Scientist: The surface this nanobody covers is a patch of helices and a connecting loop on Virulence-associated protein a from Hyphomicrobiales.

The target sequence is: MKNYIAIHPGEILREEYLKEYALSAYALAKALNVPRTRIERIVAENSRITPDTALRLASFFDTTAEFWLNMQAAYDVSVLQAEKADEFSKISKFECRV

The starting nanobody is: QVQLQESGGGSVQAGGSLTLSCAASGYTDNILRMGWFRQAPGKENEGVAAIDNDTGETTYADSVKGRFTISRDNAKDTVYLRMNSLKPEDTAIYYCASFSWDPSESKWKFYWGQGTQVTVSS

Predicted starting complex, target first:
Amino acid sequence: MKNYIAIHPGEILREEYLKEYALSAYALAKALNVPRTRIERIVAENSRITPDTALRLASFFDTTAEFWLNMQAAYDVSVLQAEKADEFSKISKFECRV
Amino acid sequence: QVQLQESGGGSVQAGGSLTLSCAASGYTDNILRMGWFRQAPGKENEGVAAIDNDTGETTYADSVKGRFTISRDNAKDTVYLRMNSLKPEDTAIYYCASFSWDPSESKWKFYWGQGTQVTVSS
């Protein structure tokens, strides 16, 4: 089923940032001034990146908050589309003038 | 400032062993993590091994797992990289790094040693 699901942003944080810079979730959490478990759950793909976490990551890694939040949104949409395709397909399109 | 000094580099035949050490000095009060990066000719830097100071948790690059061991001497702010079963592709400049608080800039940053050459002959 992974073919239908977008990448969780925790995979990017883990593989492209923590691994690339040889940082642990512990060291990142300390640098971000957040609980260690927050970072651990995100990199395990068991928790969402919230706007608060996205802003902290953006400051630390010199990205935008939107970089993280857009990946999270794409993941969330892909999960819902995979789970509820039939439900969404039953919604009629709005027929605007012209 | 944190200062890092590597030692133990050199030349060895394939299958041999070396142990690198890295001593931290200067402002060492807030070192969170120490480790090793390497750069082979024509390649990017890659992380090799690292250890968290408080938890002792270690990480290794896939290419060195089972062959390299990082350890820390809690009394001396020193880390060691024991390298066994060395291969020609392990030839690189090995850099010690620390992830430490910089009080003058009020931020966490990496500090780097000057590097030590490891050459593995086939």

Colleague: The target's loop presents Ala22, Leu23 and Ser24. Its helices supply nonpolar surface at Tyr21, Tyr26, Ala27, Ala31 and Phe60, and charges at Lys19, Lys30, Arg36 and Glu40. Numbering is sequential along each chain, with no antibody scheme. Every structure and binding effect here is a computed prediction, not a measurement.

Scientist: In the binder, Leu32 of CDR1 rests against target Lys30, and Thr55 of CDR2 against Tyr26. I wonder whether Leu32→Ile with Thr55→Tyr makes a weaker binder.

Colleague: Not weaker, just equivalent in the prediction, so the starting design remains the incumbent, our best so far. Ile32 adds target Ala27 and Tyr55 reaches Arg36, without evident benefit.

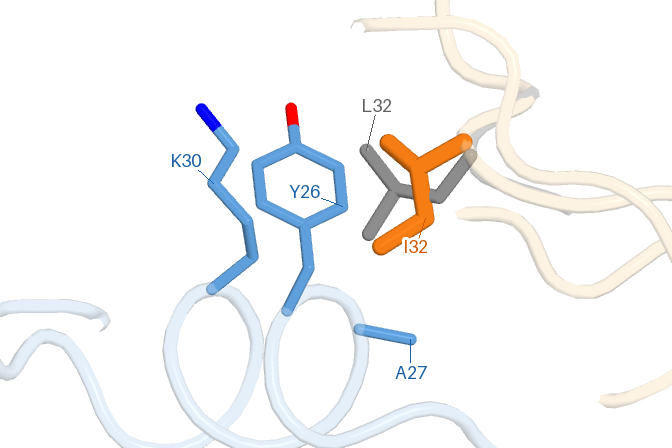
Leu32→Ile beside target Tyr26, Ala27 and Lys30, with the old side chain gray, the new one orange and target residues blue. The close-ups each come from a single predicted structure, whose polar contacts are dashed; the discussion ignores those that don't recur across predictions.

Scientist: Binder Asp54 in CDR2 hydrogen-bonds to target Tyr26, while Phe99 in CDR3 lies against Leu23, Ala27, Ala31 and Phe60. Is Asp54→Asn with Phe99→Ser enhancing, neutral or detrimental?

Colleague: Strongly detrimental, as predicted, with no reliable docking arrangement. Serine probably leaves that hydrophobic patch unfilled, though the two mutations can't be separated.

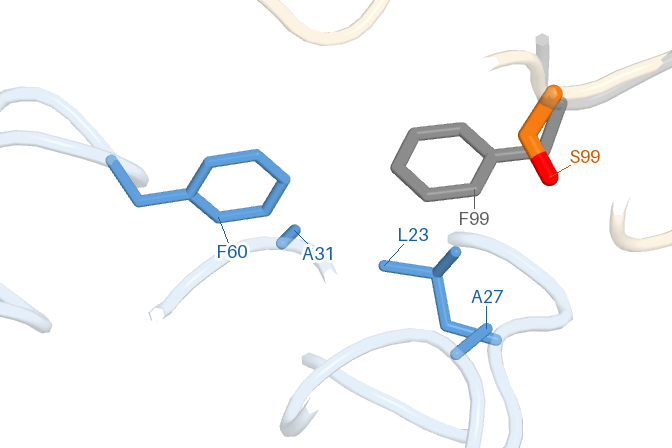
Phe99→Ser laid onto the earlier pose, with target Leu23, Ala27, Ala31 and Phe60.

Scientist: Binder Ala50 in CDR2 only grazes target Ala22. Does Ala50→His gain or lose affinity?

Colleague: It gains predicted affinity and becomes the incumbent. His50 sits against Ala22, so the ring probably fills space that a methyl group leaves open.

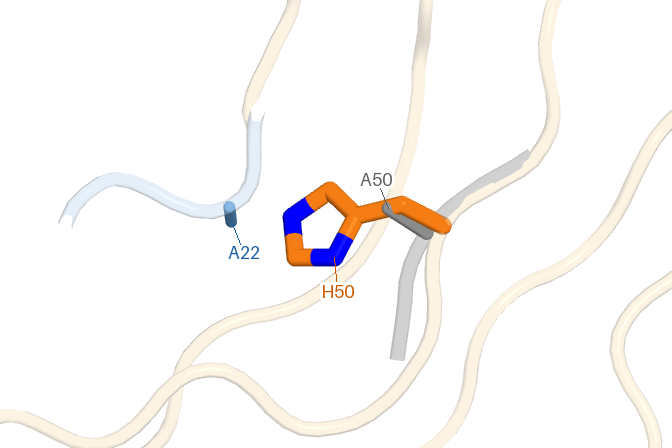
Ala50→His next to target Ala22.

Scientist: Binder Asp54 still leans on target Tyr26 and hydrogen-bonds to it. What happens with Asp54→Ile?

Colleague: Predicted binding deteriorates. The nanobody docks differently, with Ile54 against target Glu15 and Glu16. Losing a polar partner for Tyr26 may unsettle the original arrangement.

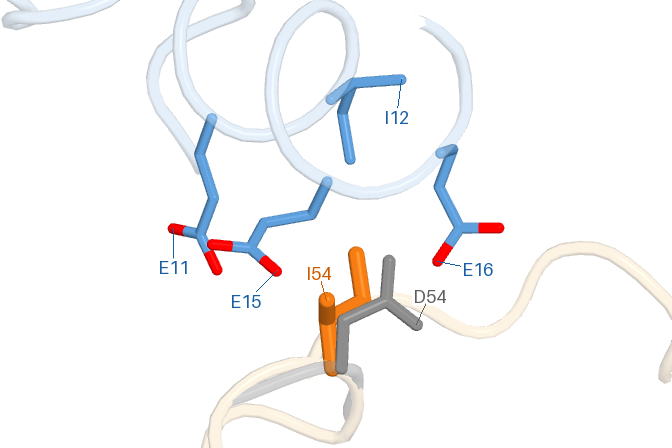
Asp54→Ile with the old binder laid onto the new pose, near target Glu11, Ile12, Glu15 and Glu16.

Scientist: Binder Arg33 in CDR1 hydrogen-bonds to target Ser24 and the Ala22 backbone, and touches Leu23. Would Arg33→Asn be a step backward?

Colleague: More like standing still, by the prediction, so Arg33 stays. Asn33 keeps those contacts and adds the Ser24 backbone. Binder His50 and Gly47 gain hydrogen bonds to the target backbone, while Asp54 loses its bond to Tyr26 and Thr55 its contact there. Apparently an amide can substitute for the positive charge.

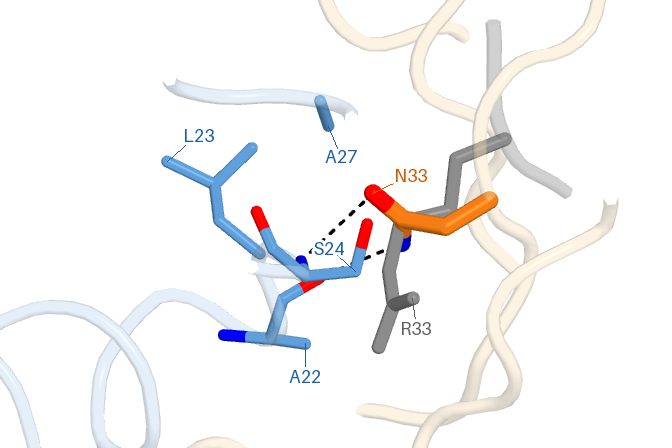
Arg33→Asn beside target Ala22, Leu23, Ser24 and Ala27.

Scientist: Binder Phe99 covers target Leu23, Ala27, Ala31 and Phe60. How would binding shift with Phe99→Arg?

Colleague: It is expected to weaken sharply, and no credible complex emerges. Burying a charge among those nonpolar side chains is probably too costly.

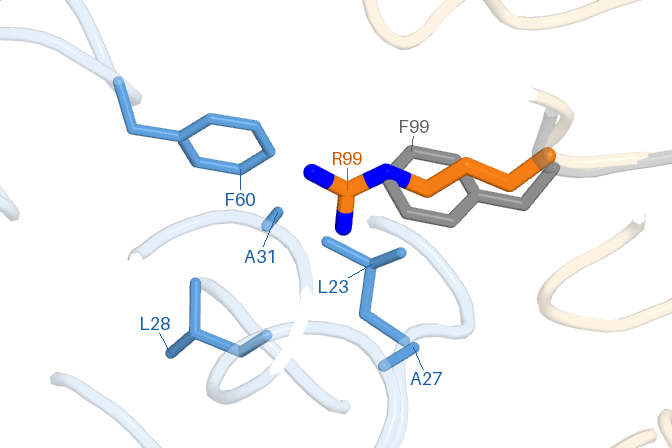
Phe99→Arg laid onto the earlier pose, among target Leu23, Ala27, Leu28, Ala31 and Phe60.

Scientist: Binder Trp108 in CDR3 rests on target Ala31. Does Trp108→Val make a weaker binder?

Colleague: Yes, a much weaker one in the prediction, with uncertain placement. Valine probably can't cover the helix surface as the broad indole ring does.

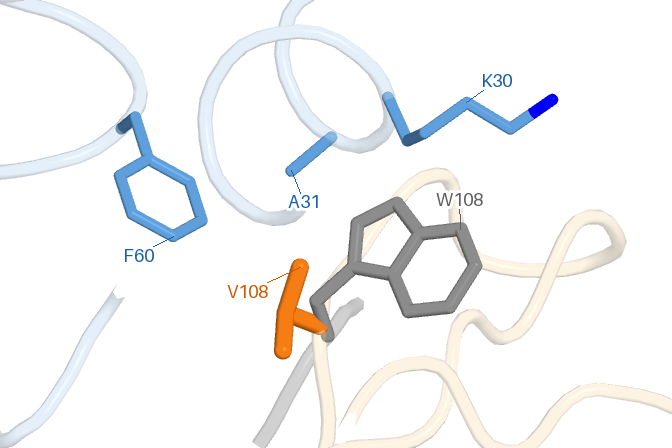
Trp108→Val laid onto the earlier pose, near target Lys30, Ala31 and Phe60.

Scientist: Back to binder Arg33, which holds the target loop from Ala22 to Ser24. How would you classify Arg33→Ser?

Colleague: As severely detrimental to predicted affinity, leaving no dependable pose. Since asparagine is tolerated, serine may be too short, or offer too few polar groups, to bridge that loop.

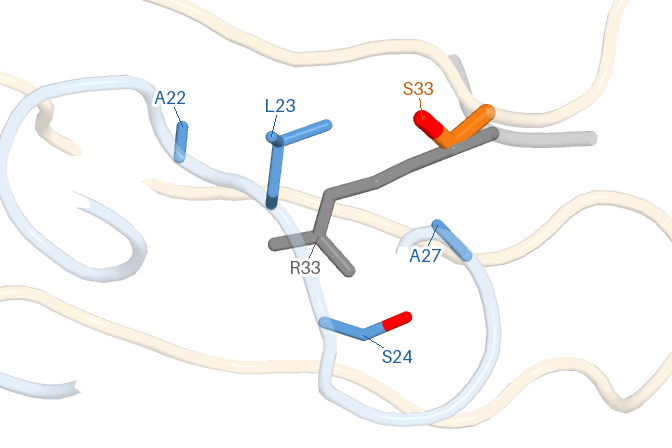
Arg33→Ser with target Ala22, Leu23, Ser24 and Ala27.

Scientist: Binder Asp52 in CDR2 hydrogen-bonds to target Ser24 and touches Tyr26. Does Asp52→Glu gain or lose against the incumbent?

Colleague: It loses a great deal of predicted affinity and has no trustworthy pose. The charge is unchanged, so the extra methylene may be hard to fit among this design's neighboring side chains.

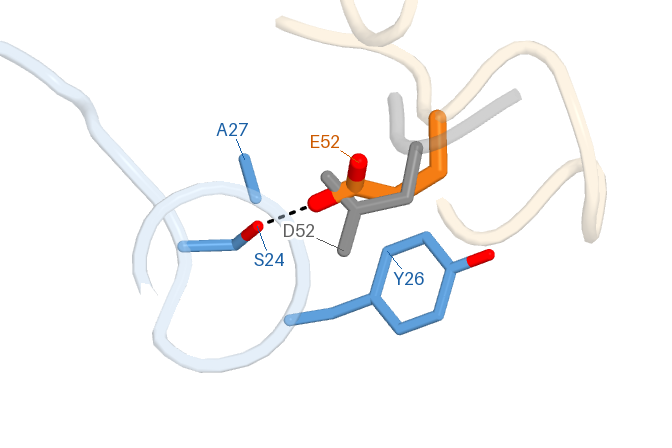
Asp52→Glu near target Ser24, Tyr26 and Ala27.

Scientist: Binder Leu32 now contacts target Tyr26 and Lys30, and Phe110 in CDR3 contacts Leu23. What happens with Leu32→Thr plus Phe110→Glu?

Colleague: Modelled binding deteriorates badly, and the docking becomes uncertain. Both mutations make nonpolar contacts more polar. A carboxylate against Leu23 looks unfavorable, but either could be responsible.

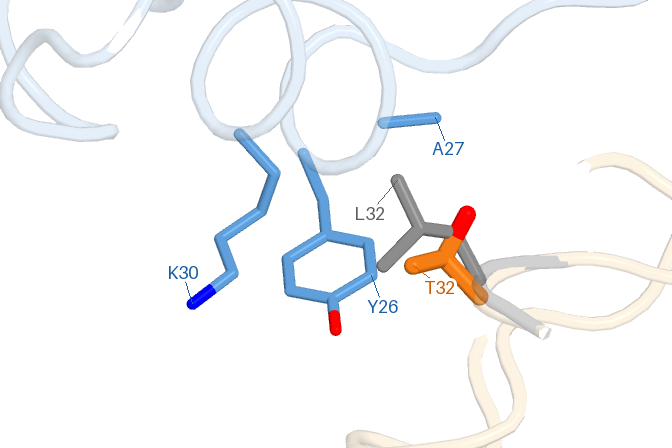
Leu32→Thr laid onto the earlier pose, with target Tyr26, Ala27 and Lys30.

Scientist: Would Leu32→Phe alone, at that same binder contact with Tyr26 and Lys30, be a step backward?

Colleague: Yes, predicted binding worsens greatly, with no convincing arrangement. A rigid ring probably needs more room than this helix face leaves.

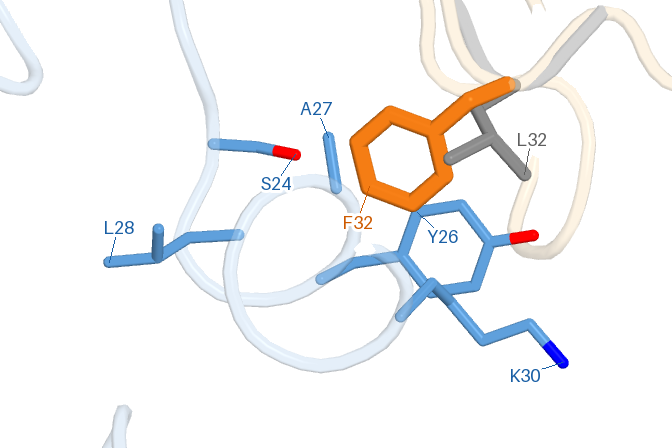
Leu32→Phe laid onto the earlier pose, near target Tyr26, Ala27 and Lys30.

Scientist: How would binding shift with Phe99→Trp, where the binder meets Leu23, Ala27, Ala31 and Phe60?

Colleague: It is predicted to weaken. Trp99 keeps target Leu23 and Phe60 and hydrogen-bonds to the Tyr21 backbone, but leaves both alanines, while binder Phe110 loses Leu23. New contacts from binder Asp54 to Lys30 and Trp108 to Phe60 don't compensate. The larger ring seems to fit less well.

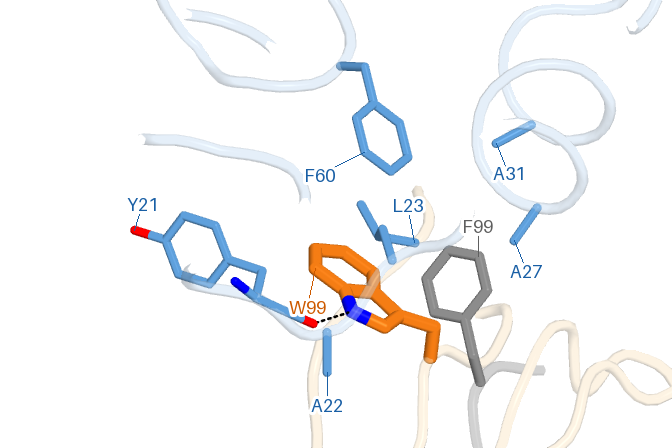
Phe99→Trp among target Tyr21, Leu23, Ala27, Ala31 and Phe60.

Scientist: Binder Leu32 touches Tyr26 and Lys30, and Arg33 bonds to Ala22 and Ser24. I wonder whether Leu32→Ala with Arg33→Gln weakens binding.

Colleague: It is predicted to be stronger, in fact, and becomes the incumbent. Ala32 sits against target Tyr26 and Ala27. Gln33 hydrogen-bonds to the Ala22 backbone and to both backbone and side chain of Ser24. Elsewhere in the binder, Trp108 gains a bond to the Lys30 backbone and Asp62 pairs with Lys19, though Asp52 and Asp54 lose their bonds to Ser24 and Tyr26. The smaller pair may seat more snugly, but neither mutation can take the credit alone.

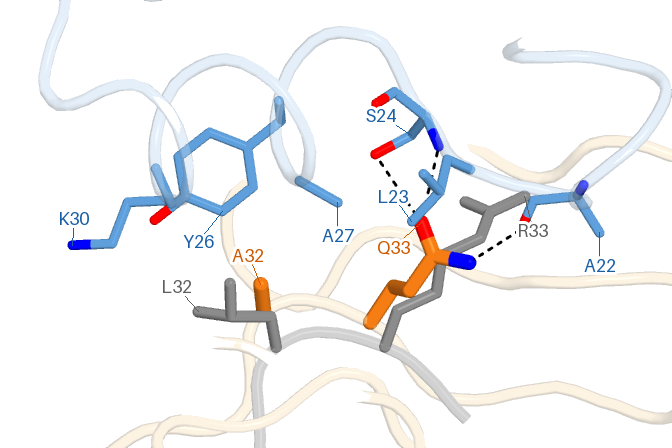
Leu32→Ala and Arg33→Gln with target Ala22, Leu23, Ser24, Tyr26, Ala27 and Lys30.

Scientist: Binder Asp52 now touches target Tyr26 and forms a salt bridge with Arg36. How would you classify Asp52→Glu in this setting?

Colleague: Predicted to be neutral, so the incumbent stands. Glu52 keeps both contacts and hydrogen-bonds to Ser24. The same mutation is very damaging alongside binder Leu32 and Arg33, so their smaller replacements may make room for it.

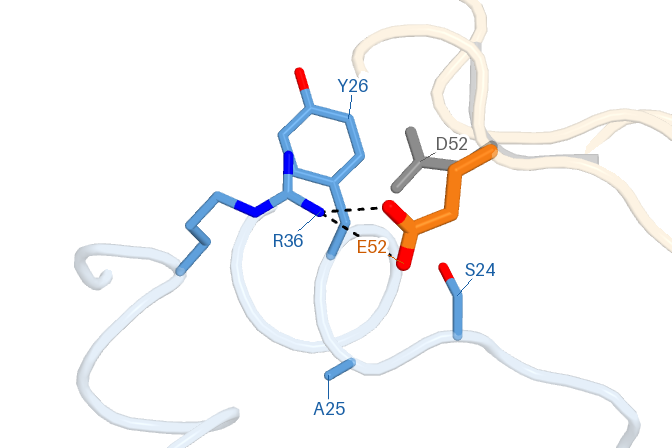
Asp52→Glu with target Ser24, Ala25, Tyr26 and Arg36.

Scientist: Starting from those same contacts with Tyr26 and Arg36, does the binder gain or lose with Asp52→Thr?

Colleague: It gains computed affinity and takes over as incumbent. Thr52 keeps target Tyr26 and gives up the salt bridge. Binder Glu57 pairs with Arg36 instead, despite nearing the like-charged Glu40, and His50 hydrogen-bonds to the Ala22 backbone. A compact neutral residue may suit the tyrosine while another acid serves the arginine.

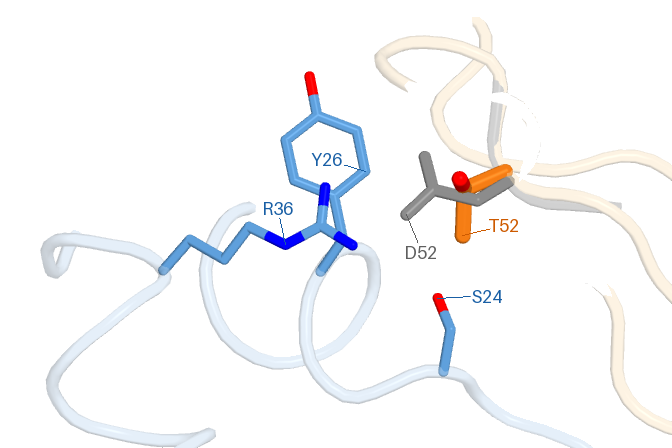
Asp52→Thr beside target Ser24, Tyr26 and Arg36.

Scientist: Binder Trp108 lies over target Lys30 and Ala31 and bonds to the Lys30 backbone. What happens with Trp108→Asp?

Colleague: Predicted binding deteriorates steeply. Asp108 forms a salt bridge with Lys30 and still touches Ala31, but the backbone bond is gone. As with valine, the ring's broad coverage is probably what is missed.

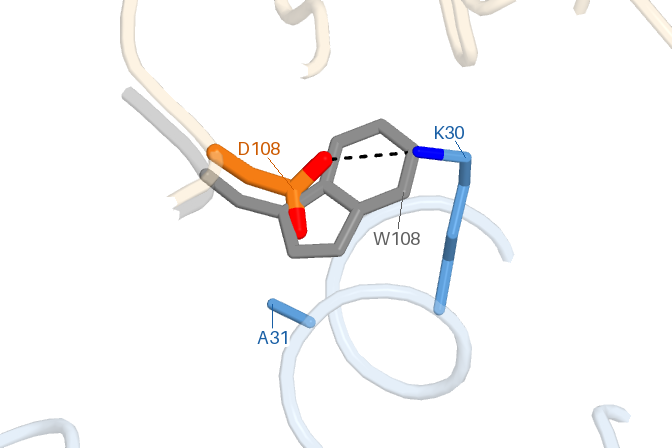
Trp108→Asp next to target Lys30 and Ala31.

Scientist: Binder Asp29 in CDR1 has no lasting target contact, and Thr52 touches Tyr26. Would Asp29→Ser with Thr52→Asp be a step backward?

Colleague: Yes, modelled binding worsens. Ser29 stays clear of the target. Asp52 regains Arg36, but binder Glu57 loses it and His50 loses its bond to Ala22. This largely reverses the threonine's changes, which points to position 52, although Ser29 may contribute.

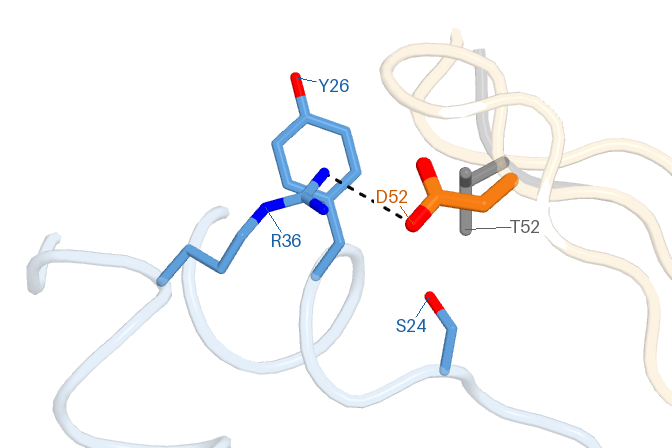
Thr52→Asp with target Ser24, Tyr26 and Arg36.

Scientist: Binder Thr55 just brushes target Arg36. How would binding shift with Thr55→Lys?

Colleague: It is not expected to shift appreciably, and Thr55 stays. Lys55 puts a positive charge near Arg36, but a flexible side chain at the rim can perhaps turn toward solvent.

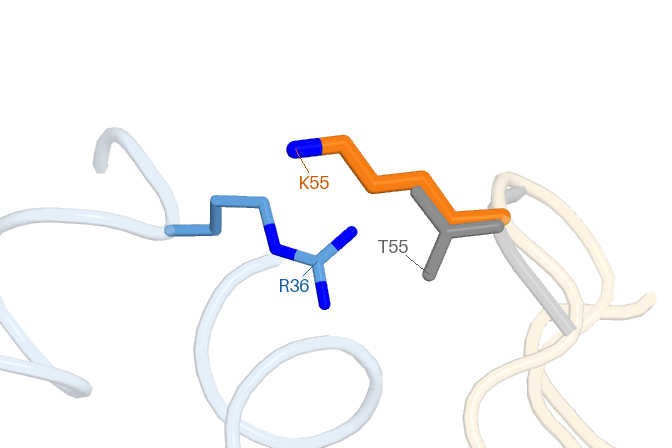
Thr55→Lys near target Arg36.

Scientist: Binder Thr52 rests against target Tyr26. Does Thr52→Ser make a weaker binder?

Colleague: Yes, weaker by prediction. Ser52 hardly reaches Tyr26, and both the His50 bond to Ala22 and the Glu57 bridge to Arg36 disappear. Threonine's methyl group probably supplies packing that steadies its neighbors.

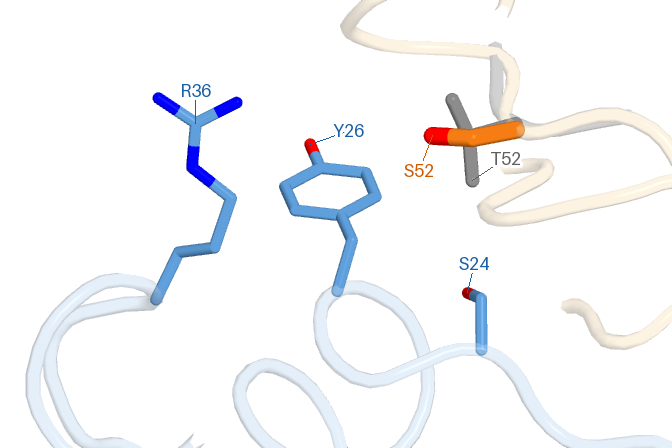
Thr52→Ser with target Ser24, Tyr26 and Arg36.

Scientist: Which design comes out best overall?

Colleague: The one combining Leu32→Ala, Arg33→Gln, Ala50→His and Asp52→Thr. Its predicted binding is far better than the starting design's, and its interface is modelled with confidence.

Its sequence is: QVQLQESGGGSVQAGGSLTLSCAASGYTDNIAQMGWFRQAPGKENEGVAHITNDTGETTYADSVKGRFTISRDNAKDTVYLRMNSLKPEDTAIYYCASFSWDPSESKWKFYWGQGTQVTVSS

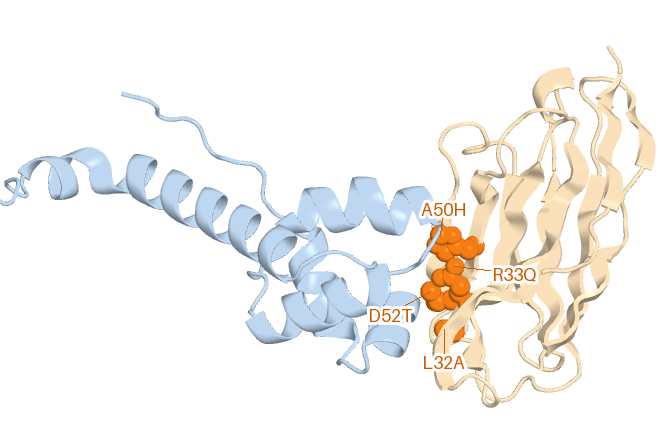
The final complex, with the target pale blue, the binder pale orange and side chains that differ from the start as orange spheres.

Scientist: So what does this target want from a binder?

Colleague: The predictions favor two aromatic anchors in CDR3: binder Phe99 on the patch formed by target Leu23, Ala27, Ala31 and Phe60, and Trp108 over Lys30 and Ala31. Smaller or charged replacements fare badly, and even tryptophan at 99 loses ground. Binder Phe110 adds cover on Leu23, though its contribution isn't isolated.

Along the target loop, they favor an amide at binder position 33, glutamine paired with a small Ala32, and histidine at 50 against Ala22. Target Tyr26 suits threonine at binder position 52. Binder Asp54 and Glu57 meet Arg36, and Asp62 meets Lys19, while position 55 appears tolerant.

They argue against phenylalanine at binder position 32, serine at 33 or 52, and isoleucine at 54. They also warn against trading good packing for a salt bridge, and against assuming that a mutation behaves the same way once its neighbors change.